Student: The target is a transcriptional regulator from Gammaproteobacteria, possibly just one domain of it.

Target sequence: MKARIGIMSNALVQKYMLAIASGKYHREADEPKIWFVSINALGQILNPENIALLRLMTKHQPETISELAALSNRQLSNLSVTLQTLNGHGFVELIKTGRKVKPKALYTDFEIIVDSAFEARINAA

Starting minibinder sequence: MKKLKKLVKRVLKIFEEKGLDNSEKANFVKSFLEEVEDNEDADEDEEAWENLKDALRFLIRQAMIQEGIDFSEIQEELDEL

Modelled complex:
């Protein structure tokens, strides 16, 4: 599954979300749902190690964070922090089943979109 | 729509408890609540309703990452709407 990631300032993202909430702006299906303020900020989250982690989750479909820790050869505590960060940005879903948490990657492929025409539309909204 | 407004107010209350009531994020939440209150009929359009829920998801995700605030209970409730 492919994520469309938008690069836009926090102020414009807030304006965009408020325009959606007010009903003044109609979101198109192809508009990004994940937003970062800069390419540098995105790179800190979607680095090569974390992309490899997302692909491991898709390939092996571990049932628990402990299984993913074993597959990725990562410390459980560090992995939990990483998964919370990825979940917070919308790259990972953490599925609670009883006492266990299944980490699920939502995307394995990514498009990064910097679109001045879109920014102009949000400013005009 | 009633449940969504309750969730937004709970988010704002948590910001106030953390001493963040004058922060950029708290001001955004206040603006969002005003839009929700002014647009009571948004839940009549399925697409608009989903977009409104997505906007709140974005808001709480940002707060969880940047401020370290735990909104997991609110996140679960939002996903059930």
């Amino acid at each position: 599954m492919k994520a469309r990631i938008g690069i836009m300032s926090n102020a414009l993202v807030q304006k965009y979300m408020l325009a959606i909430a007010s009903g003044k702006y109609h979101r198109e299906a192809d508009e990004p749902k994940i937003w970062f303020v800069s390419i540098n900020a995105l790179g800190q989250i979607l680095n090569p190690e974390n992309i490899a982690l997302l692909r491991l989750m898709t390939k092996h479909q571990p049932e628990t964070i402990s299984e993913l820790a074993a597959l990725s050869n990562r410390q459980l505590s560090n992995l939990s922090v990483t998964l919370q960060t990825l979940n917070g940005h919308g790259f990972v879903e953490l599925i609670k089943t009883g006492r266990k948490v299944k980490p699920k990657a939502l995307y394995t492929d990514f498009e990064i979109i910097v679109d001045s025409a879109f920014e102009a539309r949000i400013n005009a909204a | 729509m009633k449940k969504l407004k309750k969730l937004v107010k709970r988010v704002l209350k948590i910001f106030e408890e953390k001493g963040l009531d004058n922060s950029e994020k708290a001001n955004f939440v206040k603006s969002f609540l005003e839009e929700v209150e002014d647009n009571e009929d948004a839940d009549e359009d399925e697409e608009a309703w989903e977009n409104l829920k997505d906007a709140l998801r974005f808001l709480i995700r940002q707060a969880m990452i940047q401020e370290g605030i735990d909104f997991s209970e609110i996140q679960e409730e939002l996903d059930e709407l």

All structures and effects on binding discussed here are inferred by computation, and none is measured.

The first design carries p.Ile65Lys. In the binder's third helix, Ile65 rests against target Gly88 and His89. What does a lysine do there?

Tutor: It is predicted to weaken binding. The complex has no reliable modelled arrangement, so the new contacts are unknown. One plausible cost is that a charged group must give up water to approach this patch. The starting sequence remains the working design, the one on which each mutation is built.

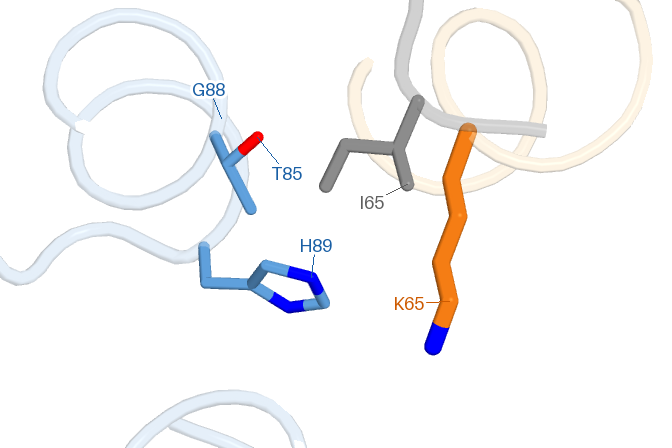
The site of p.Ile65Lys, with the old side chain in gray, the new one in orange, and target Thr85, Gly88 and His89 in blue. These views use one predicted model apiece and draw its polar contacts as dashes; the description keeps to bonds found in a majority of the models.

Student: In the binder's second helix, Phe28 lies against target Gln14, Met17 and Leu18. How does p.Phe28Ser fare?

Tutor: Computed binding goes down, and the binder cannot be placed with confidence. Serine is small and polar, so it probably leaves bare the greasy methionine and leucine that the ring covers.

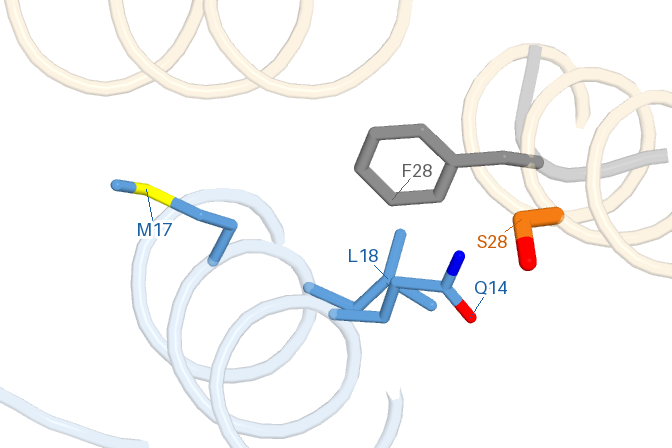
Binder p.Phe28Ser beside target Gln14, Met17 and Leu18.

Student: What about p.Phe28Gln, with a longer side chain facing those same target residues?

Tutor: That design is also expected to be a weaker binder, with no dependable placement. Glutamine has more reach than serine, but its polar amide is likely a poor substitute for a broad nonpolar face.

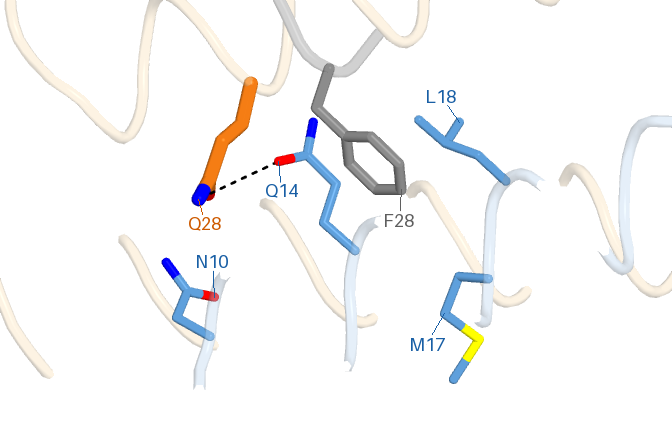
Binder p.Phe28Gln with target Asn10, Gln14, Met17 and Leu18.

Student: And p.Phe28His, which puts a different ring at that patch?

Tutor: It is predicted to bind far more weakly, and again the arrangement is uncertain. Histidine's ring is smaller and carries nitrogens that favor water or hydrogen-bond partners. Aromatic character alone seems insufficient, though that does not explain why it fares worse than serine or glutamine.

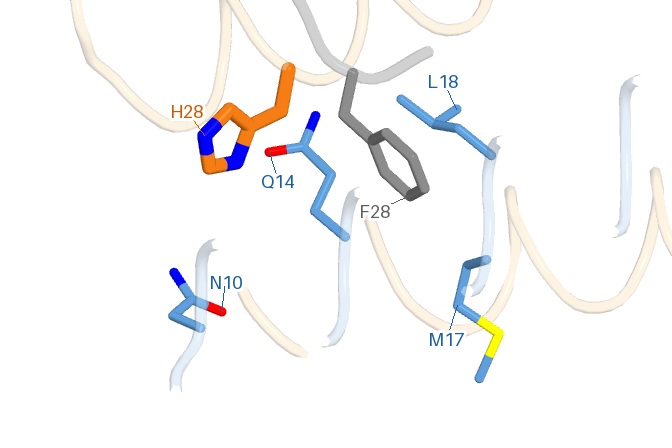
Binder p.Phe28His near target Asn10, Gln14, Met17 and Leu18.

Student: Asn39, in a binder loop, hydrogen-bonds to the backbone of target Ala21. What follows from p.Asn39Met?

Tutor: The mutation is predicted to be deleterious, and no trustworthy complex emerges. Asparagine's amide can donate a hydrogen bond to a backbone carbonyl, which methionine's side chain cannot do. Losing that polar anchor is the likely cost.

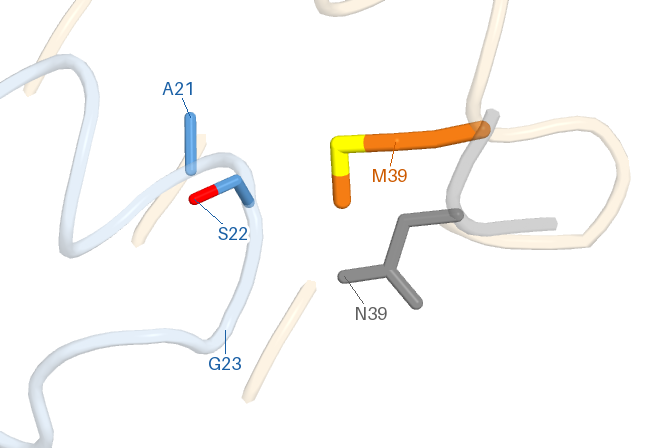
The loop mutation p.Asn39Met with target Ala21, Ser22 and Gly23.

Student: Binder Phe32, in the second helix, sits against target Ala21. What happens with p.Phe32Leu?

Tutor: Computed binding stays about the same, and the working design keeps phenylalanine. The leucine only grazes target Leu18, and the binder shifts. Binder Ser31 leaves target Leu18, and binder Glu35 leaves target Ala21 and Ser22. In exchange, binder Ala55 meets target Ala21, while binder Leu59 meets target Gln14 and Met17. The gains may offset the losses.

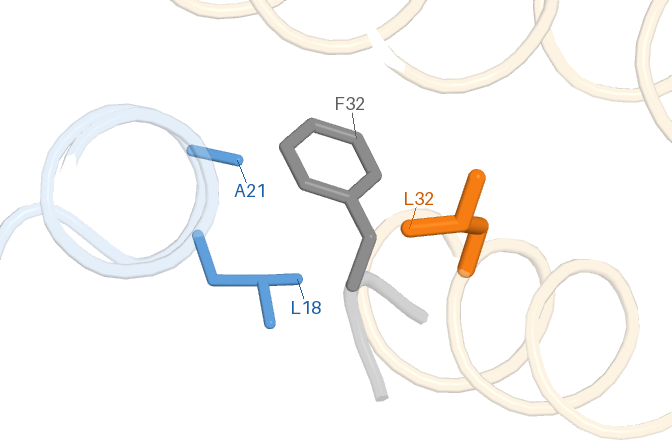
Binder p.Phe32Leu alongside target Leu18 and Ala21.

Student: Ala48, in the binder's third helix, has no consistent contact with the target. What does p.Ala48Leu do?

Tutor: It is predicted to be neutral and is not kept. The leucine reaches target Ala21, and binder Arg61 gains contact with target His89. Added contact evidently need not improve a prediction.

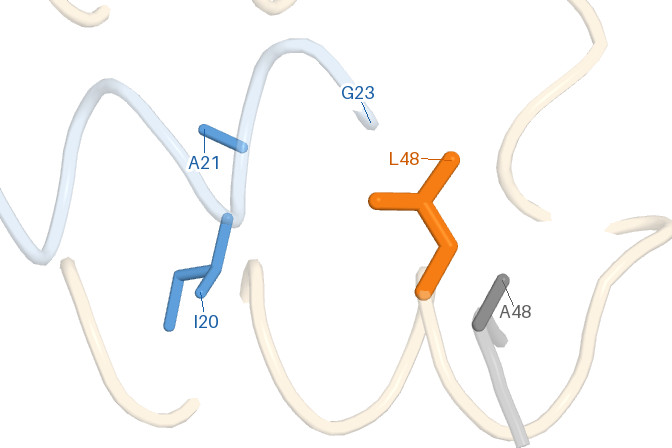
Binder p.Ala48Leu with target Ile20, Ala21 and Gly23.

Student: Back at binder Ile65, which touches target Gly88 and His89, what about p.Ile65Ala?

Tutor: Predicted binding is essentially unchanged, so isoleucine stays. Alanine makes no lasting contact, but binder Arg61 settles against target His89 and binder Gln62 hydrogen-bonds to target Asn10. The isoleucine's packing appears replaceable, which suggests that the trouble with lysine comes from its own charge or length.

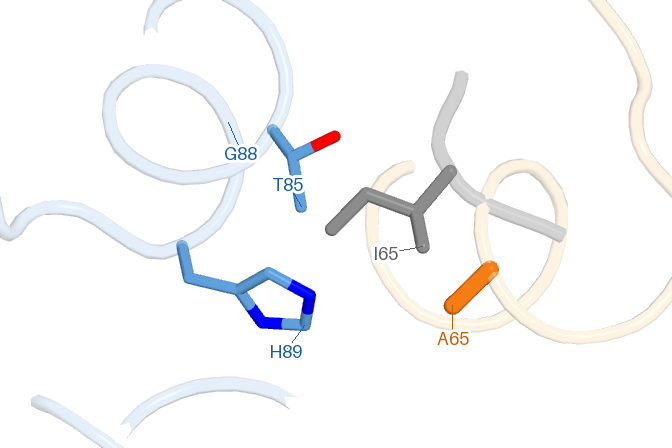
Binder p.Ile65Ala near target Thr85, Gly88 and His89.

Student: With p.Phe32Glu, an acid replaces the binder ring lying on target Ala21. How does that compare?

Tutor: This design is predicted to bind more weakly, and its position on the target is unresolved. Since leucine is tolerated here, the site seems to need nonpolar character more than a ring. An alanine methyl group offers a carboxylate nothing in return for lost water.

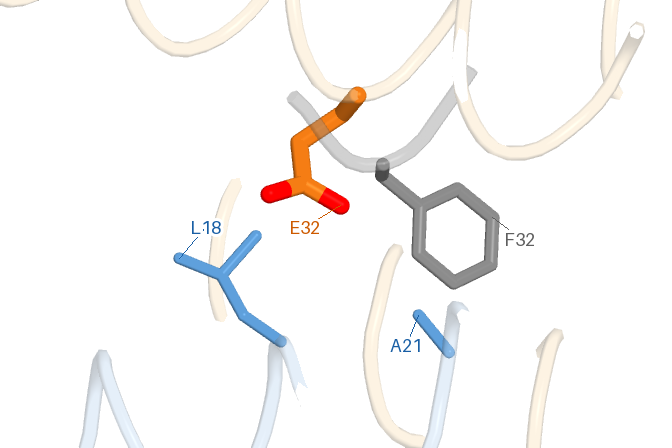
Binder p.Phe32Glu beside target Leu18 and Ala21.

Student: Gln75, in the binder's fourth helix, just brushes target Asn87. What is the effect of p.Gln75Leu?

Tutor: Computed binding hardly moves, and the mutation is left behind. Leucine has no persistent partner on the target, and the original glancing contact probably contributes little.

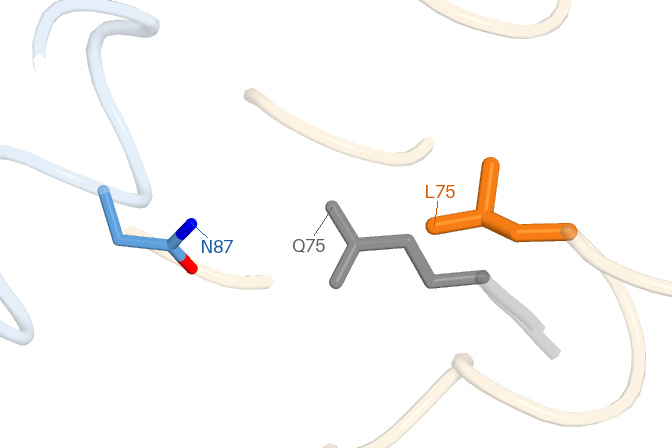
Binder p.Gln75Leu with target Asn87.

Student: In the second helix, binder Glu35 leans on target Ala21 and Ser22. How about p.Glu35Trp?

Tutor: It is predicted to weaken binding. With no convincing arrangement to inspect, the reason is tentative. Glutamate can lay its flexible stem against these small residues while its charge stays in water, whereas a rigid, bulky indole may not fit.

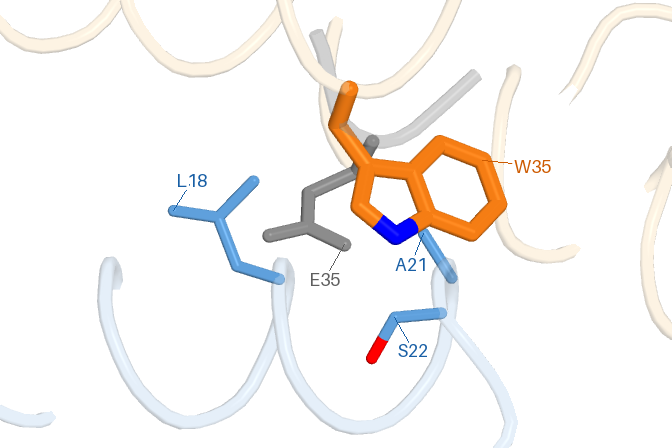
Binder p.Glu35Trp with target Leu18, Ala21 and Ser22.

Student: Binder Val29, in the same helix, makes no regular contact with the target. What comes of p.Val29Ala?

Tutor: The mutation is predicted to be neutral and is not adopted. Alanine also stays clear of the target, although binder Glu24 gains packing against target Gln14. Trimming this side chain seems to matter little to the interface.

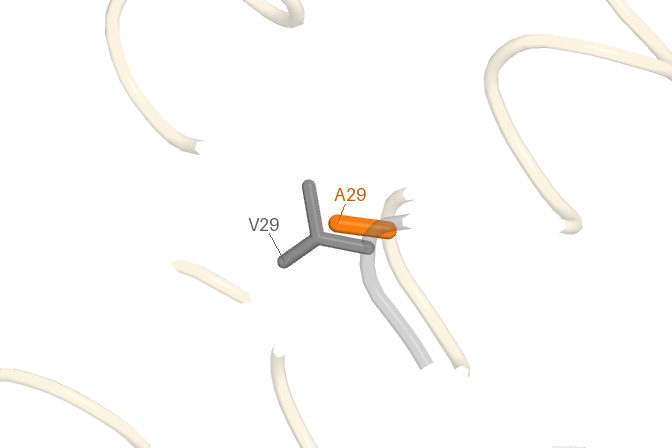
Binder p.Val29Ala, with no target residue near enough to draw.

Student: That second-helix Glu24 hydrogen-bonds to target Gln14 in the working design. What if p.Glu24Asp shortens it?

Tutor: The design is expected to bind about as well, and glutamate stays. Aspartate, shorter by a methylene, has no stable contact with the target. The hydrogen bond is probably worth little, as is common when water can satisfy both partners.

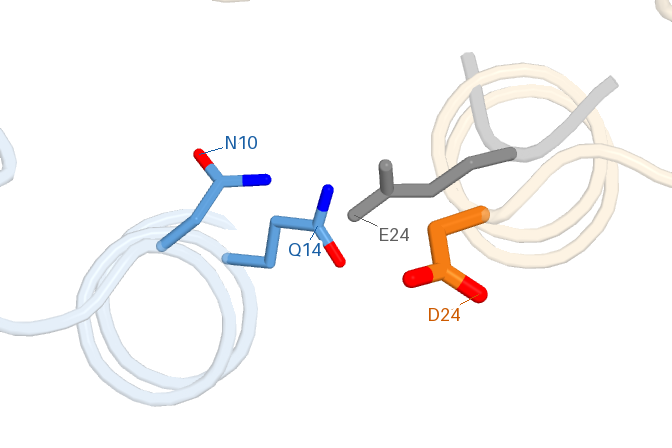
Binder p.Glu24Asp near target Asn10 and Gln14.

Student: Phe58, in the binder's third helix, nestles against target Val13, Met17 and Trp35. How does p.Phe58Tyr do?

Tutor: Computed binding is roughly level, so the working design is unchanged. Tyrosine still touches target Val13 and Met17 and adds a hydrogen bond to target Asn10, but loses target Trp35. That looks like an even trade.

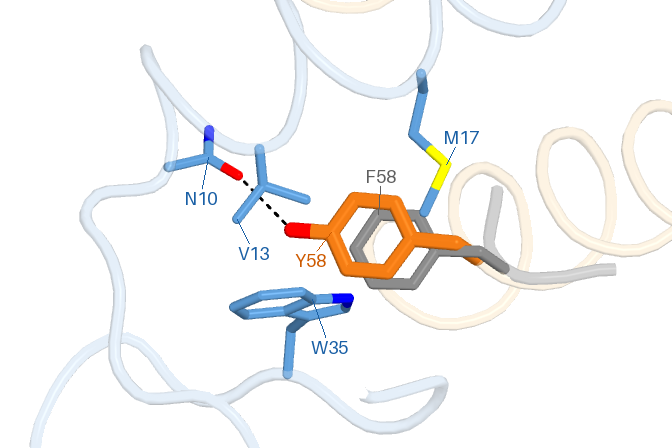
Binder p.Phe58Tyr with target Asn10, Val13, Met17 and Trp35.

Student: Lys25, in the binder's second helix, has no sustained contact with the target. What does p.Lys25Met bring?

Tutor: It is predicted to strengthen binding greatly, and this becomes the working design. Methionine makes no sustained contact either. Elsewhere, binder Arg61 gains packing against target His89, while binder Asp54 loses its salt bridges to target Arg27 and Lys33. These contacts do not explain the gain. Removing a charge or improving the binder's internal packing might help, but both are conjecture.

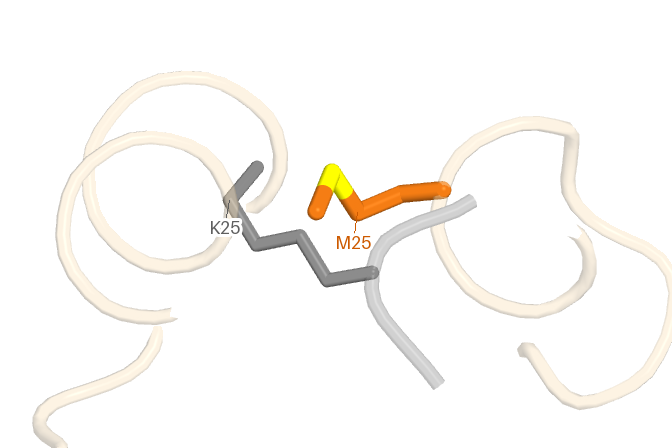
Binder p.Lys25Met, with no target residue close enough to show.

Student: With Met25 in place, binder Phe28 touches target Gln14 and Leu18. What happens with p.Phe28Val?

Tutor: Computed binding goes down sharply. Valine keeps only target Gln14, and the binder moves. Binder Ser31 and Phe32 both lose target Leu18, and Phe32 trades target Ala21 for Met17. Binder Glu24 now touches and hydrogen-bonds to target Asn10. Valine is nonpolar but short, and its branching suits helices poorly. Taken with serine, glutamine and histidine, it suggests that this position needs both size and nonpolar surface, so phenylalanine stays.

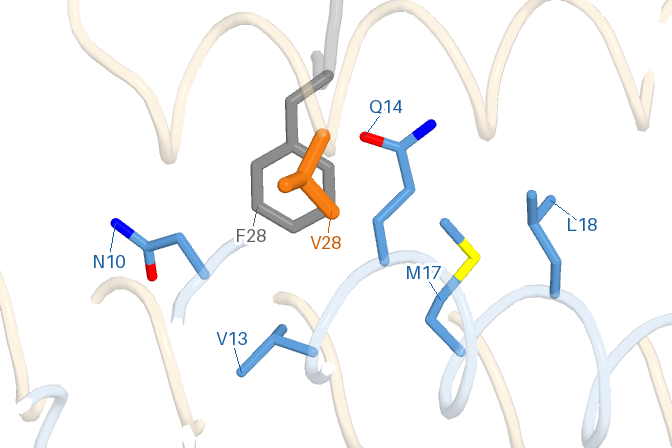
Binder p.Phe28Val with target Asn10, Val13, Gln14, Met17 and Leu18.

Student: In the working design, third-helix Arg61 hydrogen-bonds to the backbone of target Gly88 and lies against both that residue and target His89. What about p.Arg61Gln?

Tutor: It is predicted to bind more tightly, so Gln61 joins Met25 in the working design. Glutamine preserves the packing and hydrogen-bonds to target His89 instead. Binder Arg57 comes against target Gly88, and the salt bridge to target Lys96 passes from binder Glu76 to Glu80. A shorter, neutral amide may suit the histidine better, though the surrounding adjustments could also contribute.

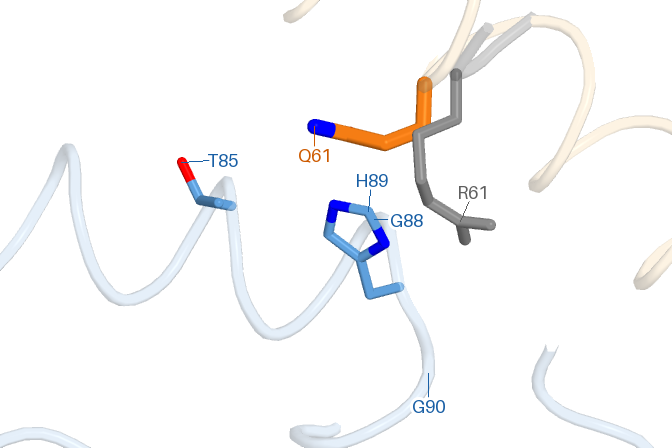
Binder p.Arg61Gln beside target Thr85, Gly88, His89 and Gly90.

Student: Binder Ser31, in the second helix, rests on target Leu18. How does p.Ser31Tyr turn out?

Tutor: That design is expected to be a much weaker binder and is dropped. No reliable placement emerges. Serine probably fits a tight space against the leucine, where a tyrosine ring would push the helices apart.

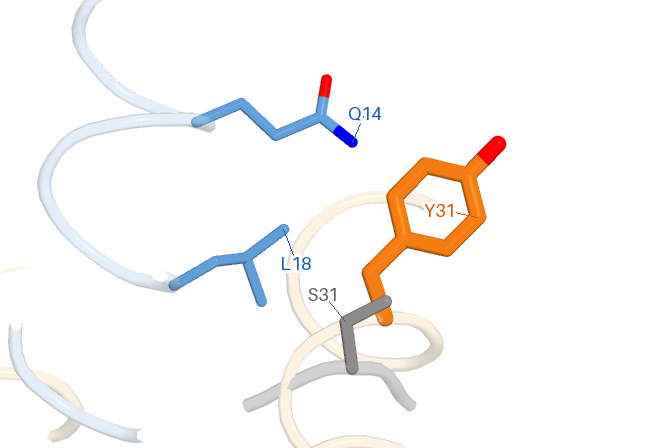
Binder p.Ser31Tyr near target Gln14 and Leu18.

Student: Which design is best overall?

Tutor: The one carrying p.Lys25Met and p.Arg61Gln. It is predicted to bind far more tightly than the starting design, and its interface is modelled with confidence.

Final sequence: MKKLKKLVKRVLKIFEEKGLDNSEMANFVKSFLEEVEDNEDADEDEEAWENLKDALRFLIQQAMIQEGIDFSEIQEELDEL

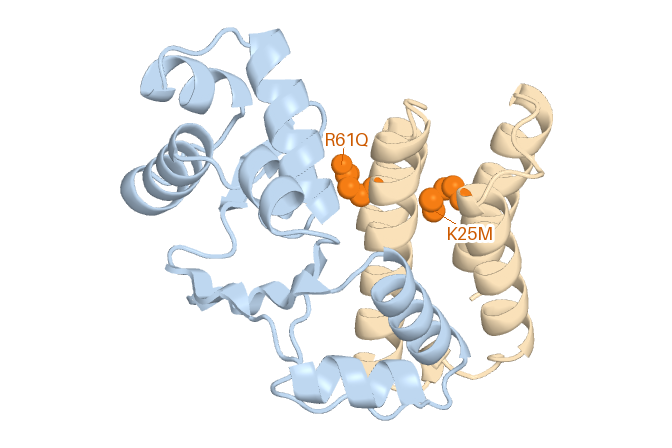
The whole final complex, with the target in pale blue, the binder in pale orange, and the changed side chains, Met25 and Gln61, as orange spheres.

Student: So what does this target want from a binder?

Tutor: The predictions favor nonpolar cover for the target helix bearing Val13, Met17, Leu18, Ile20 and Ala21. On the binder, position 28 does best with phenylalanine, and every smaller or more polar replacement tried lowers computed binding. Position 32 accepts phenylalanine or leucine, and position 58 phenylalanine or tyrosine. Binder Leu52 and Ala55 complete this surface, though neither is varied.

Around that patch, the predictions favor a binder with small Ser31, flexible Glu35, and Asn39 to bond to the target backbone. At target Gly88 and His89, they prefer glutamine to arginine at binder position 61. They also strongly prefer methionine to lysine at binder position 25, so residues without direct contacts deserve attention.

The binder changes to avoid, by these predictions, are large rings at 31 and 35, an acid at 32, lysine at 65, methionine in place of the amide at 39, and giving up the large nonpolar ring at 28.